# Designing a nanobody against IorB

The surface covered by this nanobody lay on IorB, a subunit of an archaeal indolepyruvate oxidoreductase. It comprised a glycine-rich loop, a helix with exposed nonpolar side chains leading into an arginine-bearing loop, and a neighbouring stretch of proline and isoleucines.

Target sequence: MKYNIQLVGVGGQGVLLASTVLGNAAVSEGLEVAMSEVHGMAQRGGSVQCSVRFGHEIYSPLIPAGGADLLLGFEPAETLRNITSVSQNSFIITNTSPIIPISVSIGQGVYPPLDEILDALRSVNEKVIAIDATARAIEAGRAITANAVLIGAIAAVKGFPLSRQRVLDALLDAVPTKAQDVNIRAFDLGYNEVKDR

Starting nanobody: EVQLLESGGGLVQPGGSLRLSCAASGFTPRIYFSSWVRQAPGKGPEWVSGIIDSSGVTYYADSVKGRFTISRDNSKNTLYLQMNSLRAEDTAVYYCAKELLDNDFGDDEYYRGQGTLVTVSS

Structure prediction before any mutation:
Amino acid sequence: MKYNIQLVGVGGQGVLLASTVLGNAAVSEGLEVAMSEVHGMAQRGGSVQCSVRFGHEIYSPLIPAGGADLLLGFEPAETLRNITSVSQNSFIITNTSPIIPISVSIGQGVYPPLDEILDALRSVNEKVIAIDATARAIEAGRAITANAVLIGAIAAVKGFPLSRQRVLDALLDAVPTKAQDVNIRAFDLGYNEVKDR
Amino acid sequence: EVQLLESGGGLVQPGGSLRLSCAASGFTPRIYFSSWVRQAPGKGPEWVSGIIDSSGVTYYADSVKGRFTISRDNSKNTLYLQMNSLRAEDTAVYYCAKELLDNDFGDDEYYRGQGTLVTVSS
Repeated sequence: MKYNIQLVGVGGQGVLLASTVLGNAAVSEGLEVAMSEVHGMAQRGGSVQCSVRFGHEIYSPLIPAGGADLLLGFEPAETLRNITSVSQNSFIITNTSPIIPISVSIGQGVYPPLDEILDALRSVNEKVIAIDATARAIEAGRAITANAVLIGAIAAVKGFPLSRQRVLDALLDAVPTKAQDVNIRAFDLGYNEVKDR
Repeated sequence: EVQLLESGGGLVQPGGSLRLSCAASGFTPRIYFSSWVRQAPGKGPEWVSGIIDSSGVTYYADSVKGRFTISRDNSKNTLYLQMNSLRAEDTAVYYCAKELLDNDFGDDEYYRGQGTLVTVSS
């Protein structure tokens, strides 16, 4: 069995932390893991892409076009930018809270409306789950826990091969002890939003 | 040195308005979530409203939706809360808070000012 996850977002959103949590959860289940990370050329706020592959006979972190079982987008426009990673059978989970680049803020570009982004994703793939992870993180107690919301959402995807408890344990190992309670709440909110889909 | 300085609190009658300000200084250029948190006498902190500094996306607690408006002036590095249709239950110390969303390196930075008192009473 092999499972391929493409994680995408903007620098600072916790994309690398989330990929590390998923990789560690897979190792804790005795699976082989390969991971890679690619950054855009911009300083802070540039594109970040992480791949996590786990299972048996994993020899490379590279996920071919259409080869992701799951695309997790921390930022809606970045999710759409990476749509070539998925096939029609893939799950797409996307955060709906944008990080608008400074170039757009000063009039040098355009950020598309969220509805247009979601329509574009749904035109390619039927398994699109949109979550306002920032809103759920605020509900949990801290906006910074939006990554935990998304990790919880992944753990609830139908057919996801890692157990909820292994993923949660890996998350809690990656955060300060003082932050464990808020991250559990954020994880649960994300998990519960997806678990019946 | 990081500082957050609230101002604009005071005594106001029910149905009145106030505008709170929070001047921020000493912050490095990172991705922040700026918010207002209030604490009524004898109660725990209650998050009121927030804004993602870079994108301007805003969030509101249900208790204040339609009455309060959060905004930012990036040129003055100042956060605002316009409070309209004030009620007695809005009486609290209002704190400006700034939270790092830039979490790729495990940072957990949360800053809160000293607060400004809002009293809604006839």

All structures and changes in binding described here were computed from modelled interfaces rather than measured. Residues are numbered sequentially along each chain, not by an antibody scheme.

## The glycine-rich loop and the helix face

Asp104→Glu, in the binder's CDR3, left computed binding about the same. The aspartate had hydrogen-bonded to the backbone of target Gly12, Gly14 and Val15. The longer glutamate lay against both glycines but bonded only to Gly14, and binder Asp102 lost its salt bridge to target Arg44. Either acid seemed acceptable, and the starting design remained the current lead.

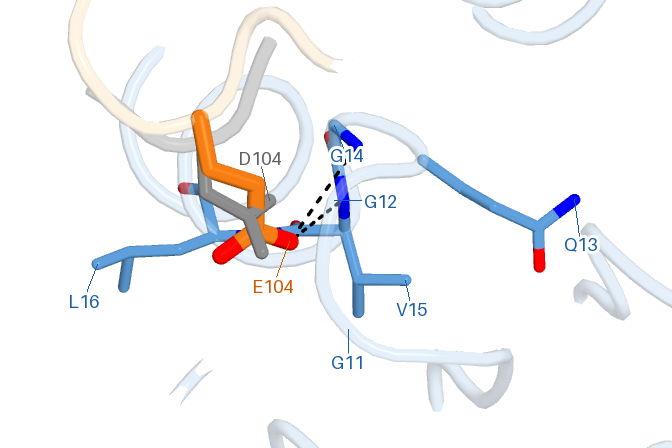
Asp104→Glu beside target Gly11 to Leu16, with the old side chain gray, the new one orange and target residues blue. Dashes in these pictures mark polar contacts in a single prediction; the text follows the consensus of the predictions, so the two can differ.

Tyr59→His with Asp102→Gln was predicted to weaken binding greatly. The CDR2 tyrosine had covered target Asp132, Thr134, Ala135 and Ile138 and hydrogen-bonded to Ser97, while the aspartate had paired with target Arg44. The variant could not be placed reliably, and either loss may have mattered.

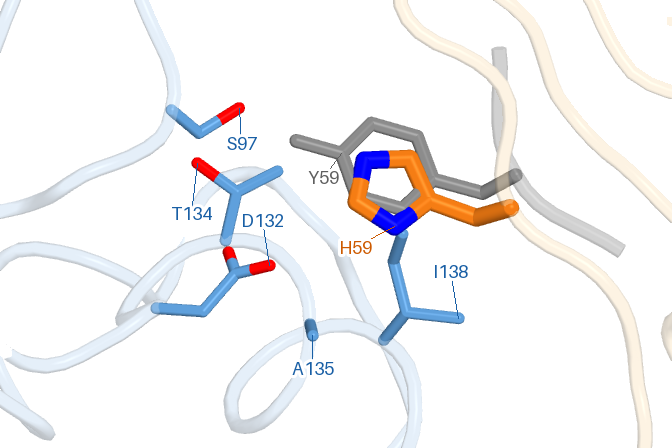
Tyr59→His with target Ser97, Asp132, Thr134, Ala135 and Ile138.

With Asp104→Ser, computed binding went down. Serine only grazed the glycine-rich loop and made none of the aspartate's hydrogen bonds. Binder Ile31 gained contact with target Ile99, while binder Tyr110 came off target Arg142. Such loops often cradle anions with their backbone amides, so a short, neutral side chain was probably a poor substitute.

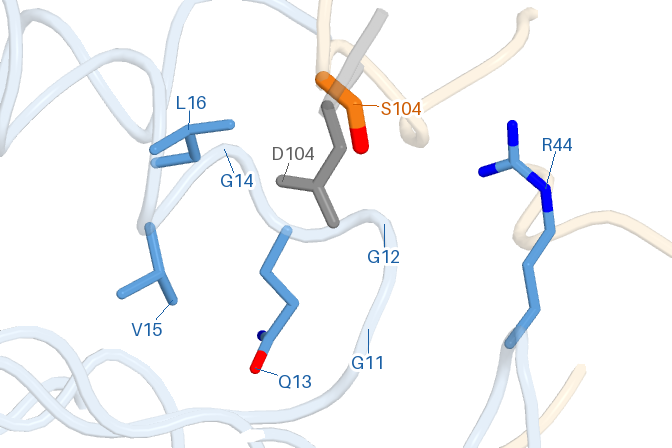
Asp104→Ser with target Gly11 to Leu16 and Arg44.

The variant combining Phe33→Arg and Asp104→Tyr came out far behind in the prediction. It gave no dependable structure to inspect. Plausibly, a charge was unwelcome where phenylalanine had rested on target Ile138 and Ala143, or a bulky ring could not replace the acid at the loop.

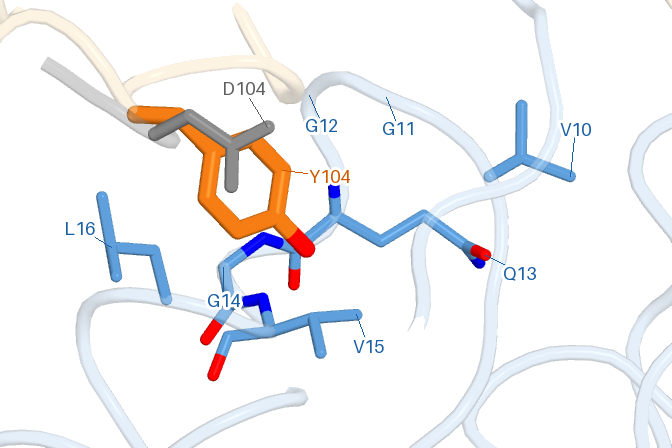
Asp104→Tyr, laid onto the earlier design's pose, beside target Val10 to Leu16.

## CDR2 and the proline–isoleucine stretch

Together, Ile52→Asp and Ser54→Asn made no appreciable difference to predicted binding. Binder position 52 stayed at the fringe of the interface. Where serine had only skimmed the surface, asparagine settled against target Ile99 and Ile100 and hydrogen-bonded to the latter's backbone. Binder Ile31 also reached target Ile99, but binder Val57 and Tyr110 lost their packing. The pair was not kept.

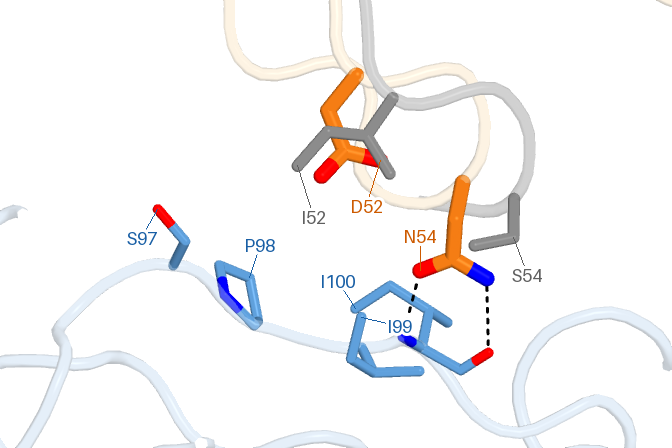
Ser54→Asn and Ile52→Asp beside target Ser97, Pro98, Ile99 and Ile100.

Ser54→Asn alone was expected to enhance affinity greatly, and became the current lead. Asparagine made the same contacts, its amide apparently reaching a backbone partner that serine could not. Binder Ile31 again met target Ile99, and binder Phe105 gained target Val175. The comparison suggested that Asp52 had cancelled the benefit, perhaps by bringing an unpaired charge near target Pro98.

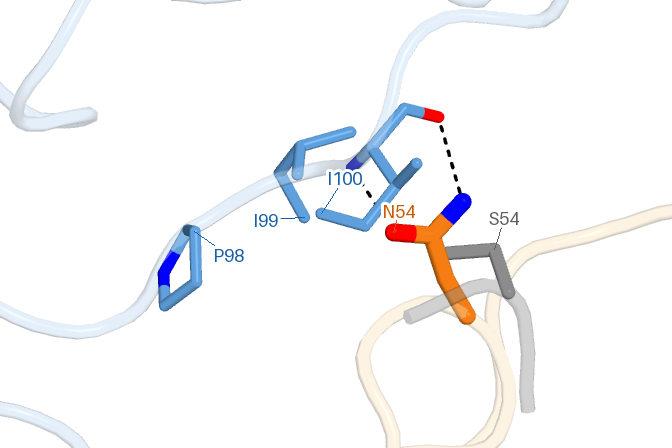
Ser54→Asn with target Pro98, Ile99 and Ile100.

## Around target Arg142 and the adjoining surfaces

Val57→Ile with Tyr110→Glu sent computed binding sharply down. Isoleucine preserved the contact with target Pro98, and glutamate formed a salt bridge to target Arg142, which tyrosine had only brushed in the current lead. However, binder Phe105 lost its hold on target Leu17 and Val175. That nonpolar packing may have been worth more than the new ion pair, though neither substitution could be singled out.

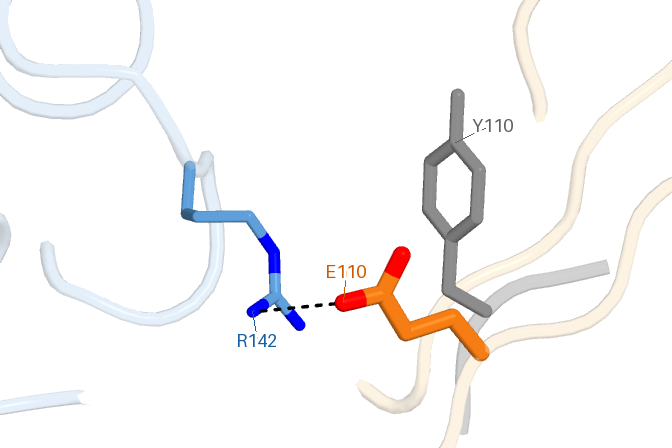
Tyr110→Glu beside target Arg142.

A variant carrying Asp104→Arg and Tyr110→Phe was predicted to bind worse. Both positions made only glancing contacts before and after, since Asp104 sat more loosely in the current lead than at the start. Binder Arg30 even lost its close approach to the like-charged target Arg44. The contacts did not explain the decline, though it fitted a preference for an acid at 104.

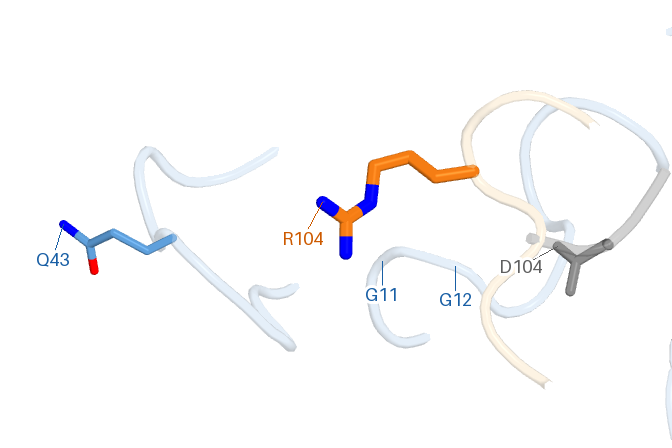
Asp104→Arg, with the old binder laid onto the new pose, near target Gly11, Gly12 and Gln43.

Tyr59→Val plus Asp102→Thr was expected to reduce affinity severely. No trustworthy binding arrangement emerged. A small, branched valine could hardly reproduce the tyrosine's coverage of the helix or its hydrogen bond, now to target Asp132, but the aspartate's contact with target Gly12 was also at stake.

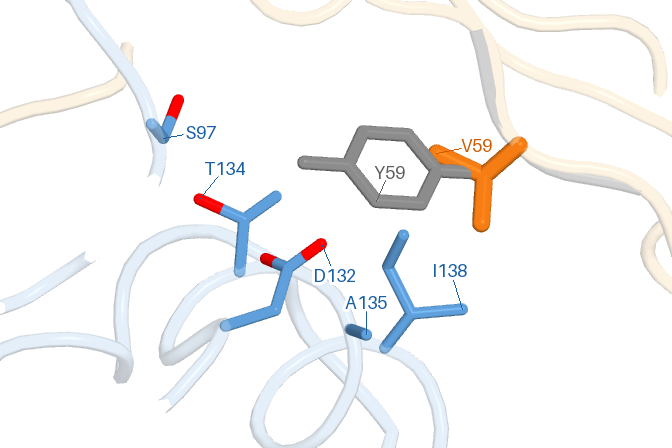
Tyr59→Val, laid onto the earlier design's pose, with target Ser97, Asp132, Thr134, Ala135 and Ile138.

Pairing Tyr59→Gln with Asp104→Ser also produced a large drop in computed binding, with the binder's placement uncertain. Glutamine can hydrogen-bond but has no ring to lay across target Thr134, Ala135 and Ile138. The repeated declines pointed to a need for tyrosine, although it was never replaced alone, and Ser104 had already been unfavorable.

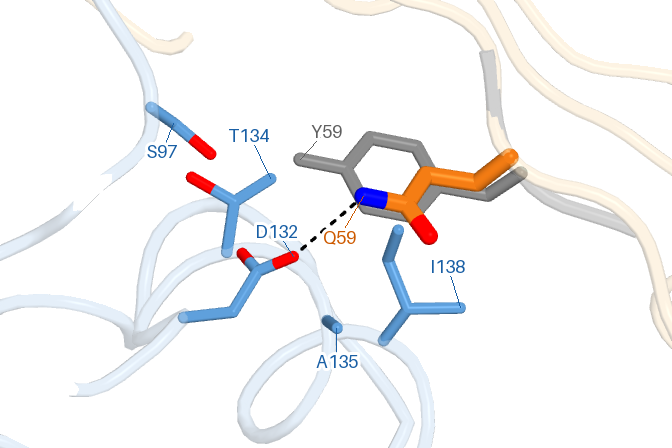
Tyr59→Gln with target Ser97, Asp132, Thr134, Ala135 and Ile138.

Ile52→Gln and Glu99→Val together fell far behind the current lead in the prediction. The isoleucine had rested on target Thr134, while the glutamate had combined a salt bridge to target Arg142 with hydrogen bonds to the backbone of Ala143 and Ile144. A valine side chain can supply none of those polar interactions. This was a likely cause, but the variant had no reliable structure and Gln52 may have contributed.

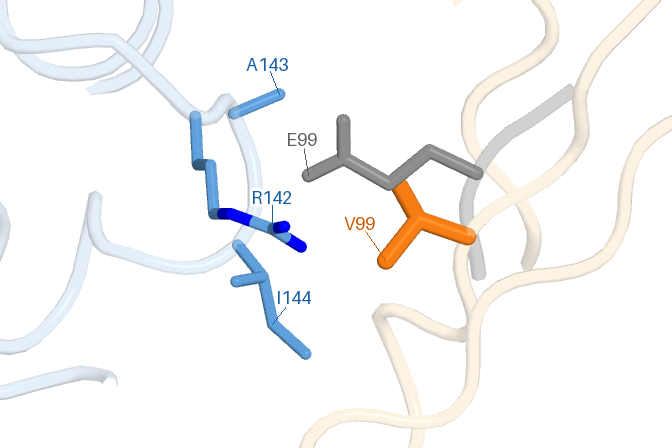
Glu99→Val with target Arg142, Ala143 and Ile144.

After Leu100→Met in the binder, predicted binding was essentially unchanged. Both side chains hardly reached target Ile144. Binder Asp104 regained a hydrogen bond to target Gly12 as binder Glu99 loosened from target Ala143 and Ile144, possibly an even trade. Leucine stayed.

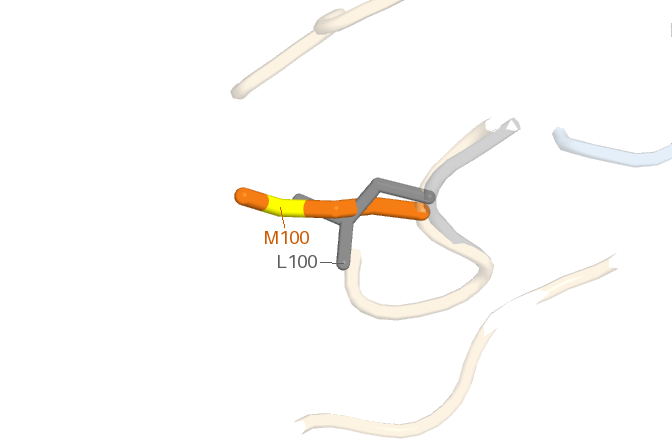
Leu100→Met, with no target residue close enough to be drawn.

## CDR1, CDR2 and the middle of CDR3

Phe33→Met with Asp104→Glu was predicted to strengthen binding, and both were carried forward. Flexible, nonpolar methionine lay on target Ile138 and Ala143 as phenylalanine had. Glutamate made only light contacts, now with target Gly14, Leu17 and Ile144, while binder Ile52 and Glu99 each lost some packing. These contacts neither accounted for the gain nor assigned it to one substitution.

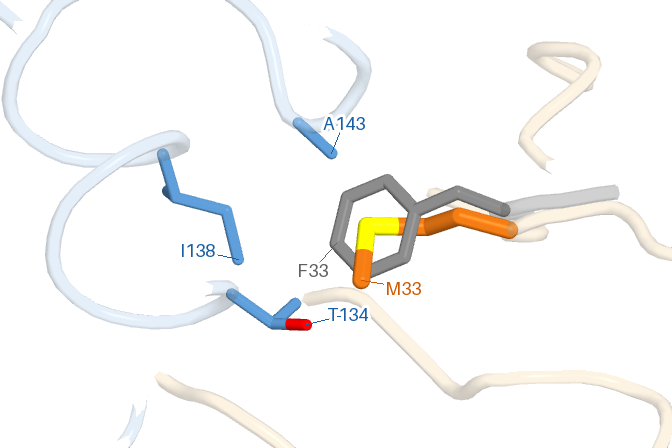
Phe33→Met with target Thr134, Ile138 and Ala143.

For Asn54→Val with Gly106→Val, computed binding went down steeply. Val54 gave up the packing on target Ile99 and Ile100 along with the backbone hydrogen bond, and Val106 merely skirted target Ala174 and Pro176. New contacts from binder Tyr59 and Tyr110 did not compensate. Nonpolar character alone seemed insufficient at 54, though replacing glycine could also have strained CDR3.

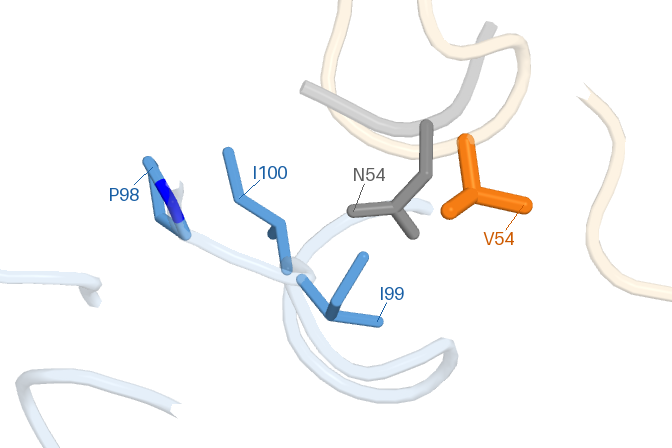
Asn54→Val beside target Pro98, Ile99 and Ile100.

The variant with Phe105→Trp and Gly106→Gln came out ahead in the prediction and became the current lead. Phenylalanine had by then nestled among target Leu17, Asn147, Ala148, Ile151, Leu171 and Val175, whereas the larger tryptophan lay on Leu16 and Leu17. Glutamine, replacing a glycine that had scarcely met the surface, packed against target Thr145 and Val175 and hydrogen-bonded to Asn147 and Asn183. Binder Glu104 also gained hydrogen bonds to target Gly12, suggesting that the whole segment had reseated.

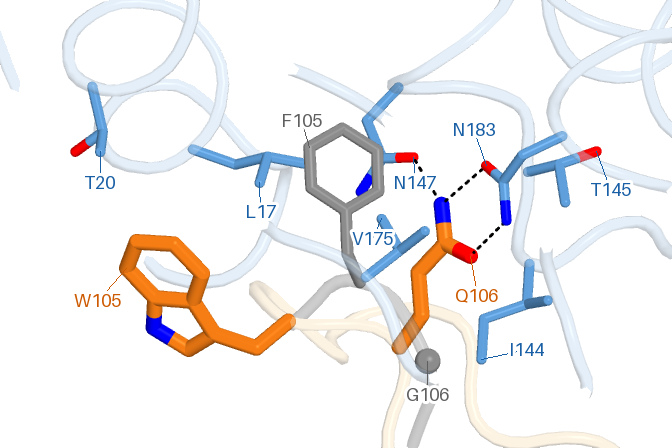
Phe105→Trp and Gly106→Gln among target Leu17, Thr20, Ile144, Thr145, Asn147, Val175 and Asn183.

## CDR3 along the target's loops

Glu104→Ile was expected to reduce affinity. In the current lead, glutamate hydrogen-bonded to the backbone of target Gly12 and of Gly14 through Leu17, where the loop enters a helix. Isoleucine packed against Gly14 and Leu17 without those bonds, and binder Asn103 lost its backbone bond to target Gly12. The exposed amides at a helix's start probably favored a carboxylate, consistent with the earlier substitutions here.

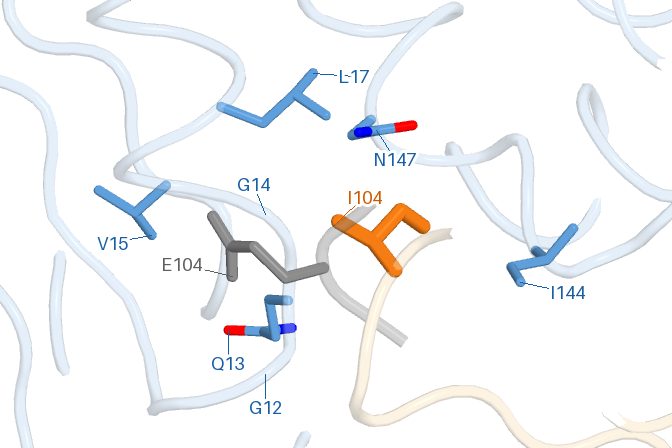
Glu104→Ile with target Gly12 to Val15, Leu17, Ile144 and Asn147.

The reversion Gln106→Gly, with Trp105 retained, was predicted to bind worse. Glycine made no persistent contact, forfeiting the hydrogen bonds to target Asn147 and Asn183, and binder Glu104 lost its bonds to target Gly12 and Asn147. This isolated a contribution from glutamine, which appeared both to grip the target and to steady nearby CDR3 residues.

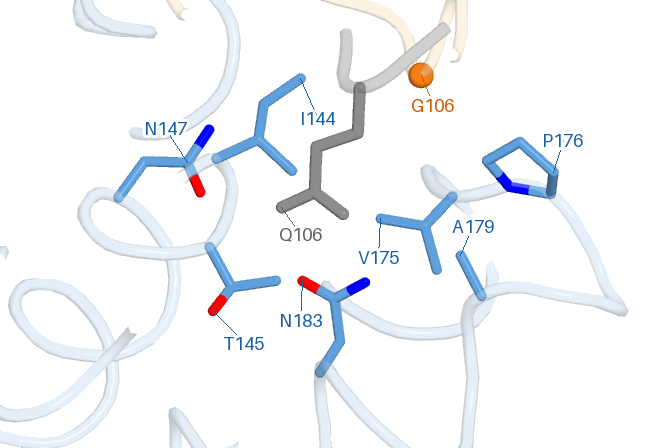
Gln106→Gly with target residues including Thr145, Asn147, Val175 and Asn183.

Tyr110→Leu came out about level in the prediction and was not adopted. Leucine had only slight contact with target Arg142, against which tyrosine had rested, and binder Asp108 lost its salt bridge to that arginine. This edge of the interface seemed to tolerate both losses.

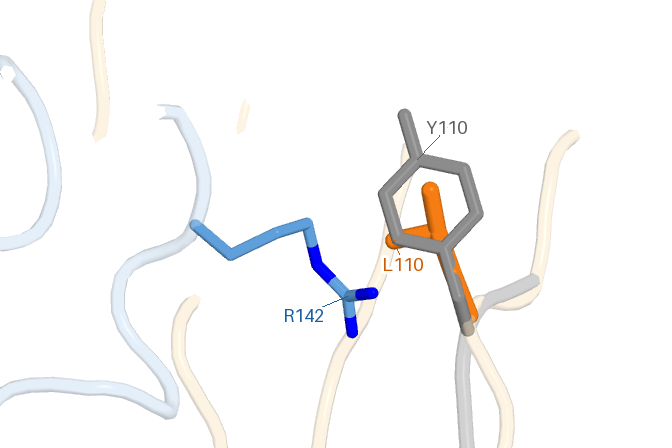
Tyr110→Leu beside target Arg142.

## The whole interface

The best design overall carried Phe33→Met, Ser54→Asn, Asp104→Glu, Phe105→Trp and Gly106→Gln. It was predicted to bind far better than the starting nanobody, with a confidently modelled interface.

Final sequence: EVQLLESGGGLVQPGGSLRLSCAASGFTPRIYMSSWVRQAPGKGPEWVSGIIDNSGVTYYADSVKGRFTISRDNSKNTLYLQMNSLRAEDTAVYYCAKELLDNEWQDDEYYRGQGTLVTVSS

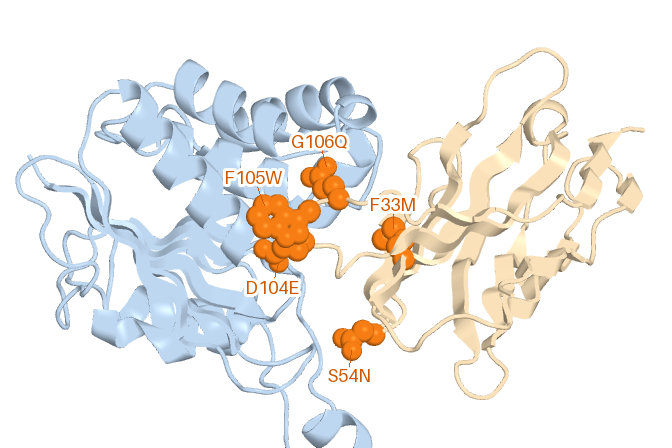
The final complex, with the target pale blue, the binder pale orange and side chains that differ from the start as orange spheres.

The predictions favored polar side chains that reached the target's exposed backbone and amide groups. Single substitutions supported asparagine at binder position 54 against target Ile100, an acid at 104 facing the glycine-rich loop, and glutamine at 106 reaching target Asn147 and Asn183. Paired substitutions suggested, less directly, keeping binder Tyr59 across the helix face and binder Glu99 against target Arg142 to Ile144. Around these, the favored designs had a nonpolar residue at 33 beside target Ile138 and an aromatic one at 105 beside target Leu17, while binder positions 100 and 110 tolerated the nonpolar replacements tried alone.

The predictions argued against neutral or positive side chains at 104, aspartate at 52, and probably arginine at 33. They also gave no support to adding a peripheral salt bridge at the expense of nonpolar packing in CDR3.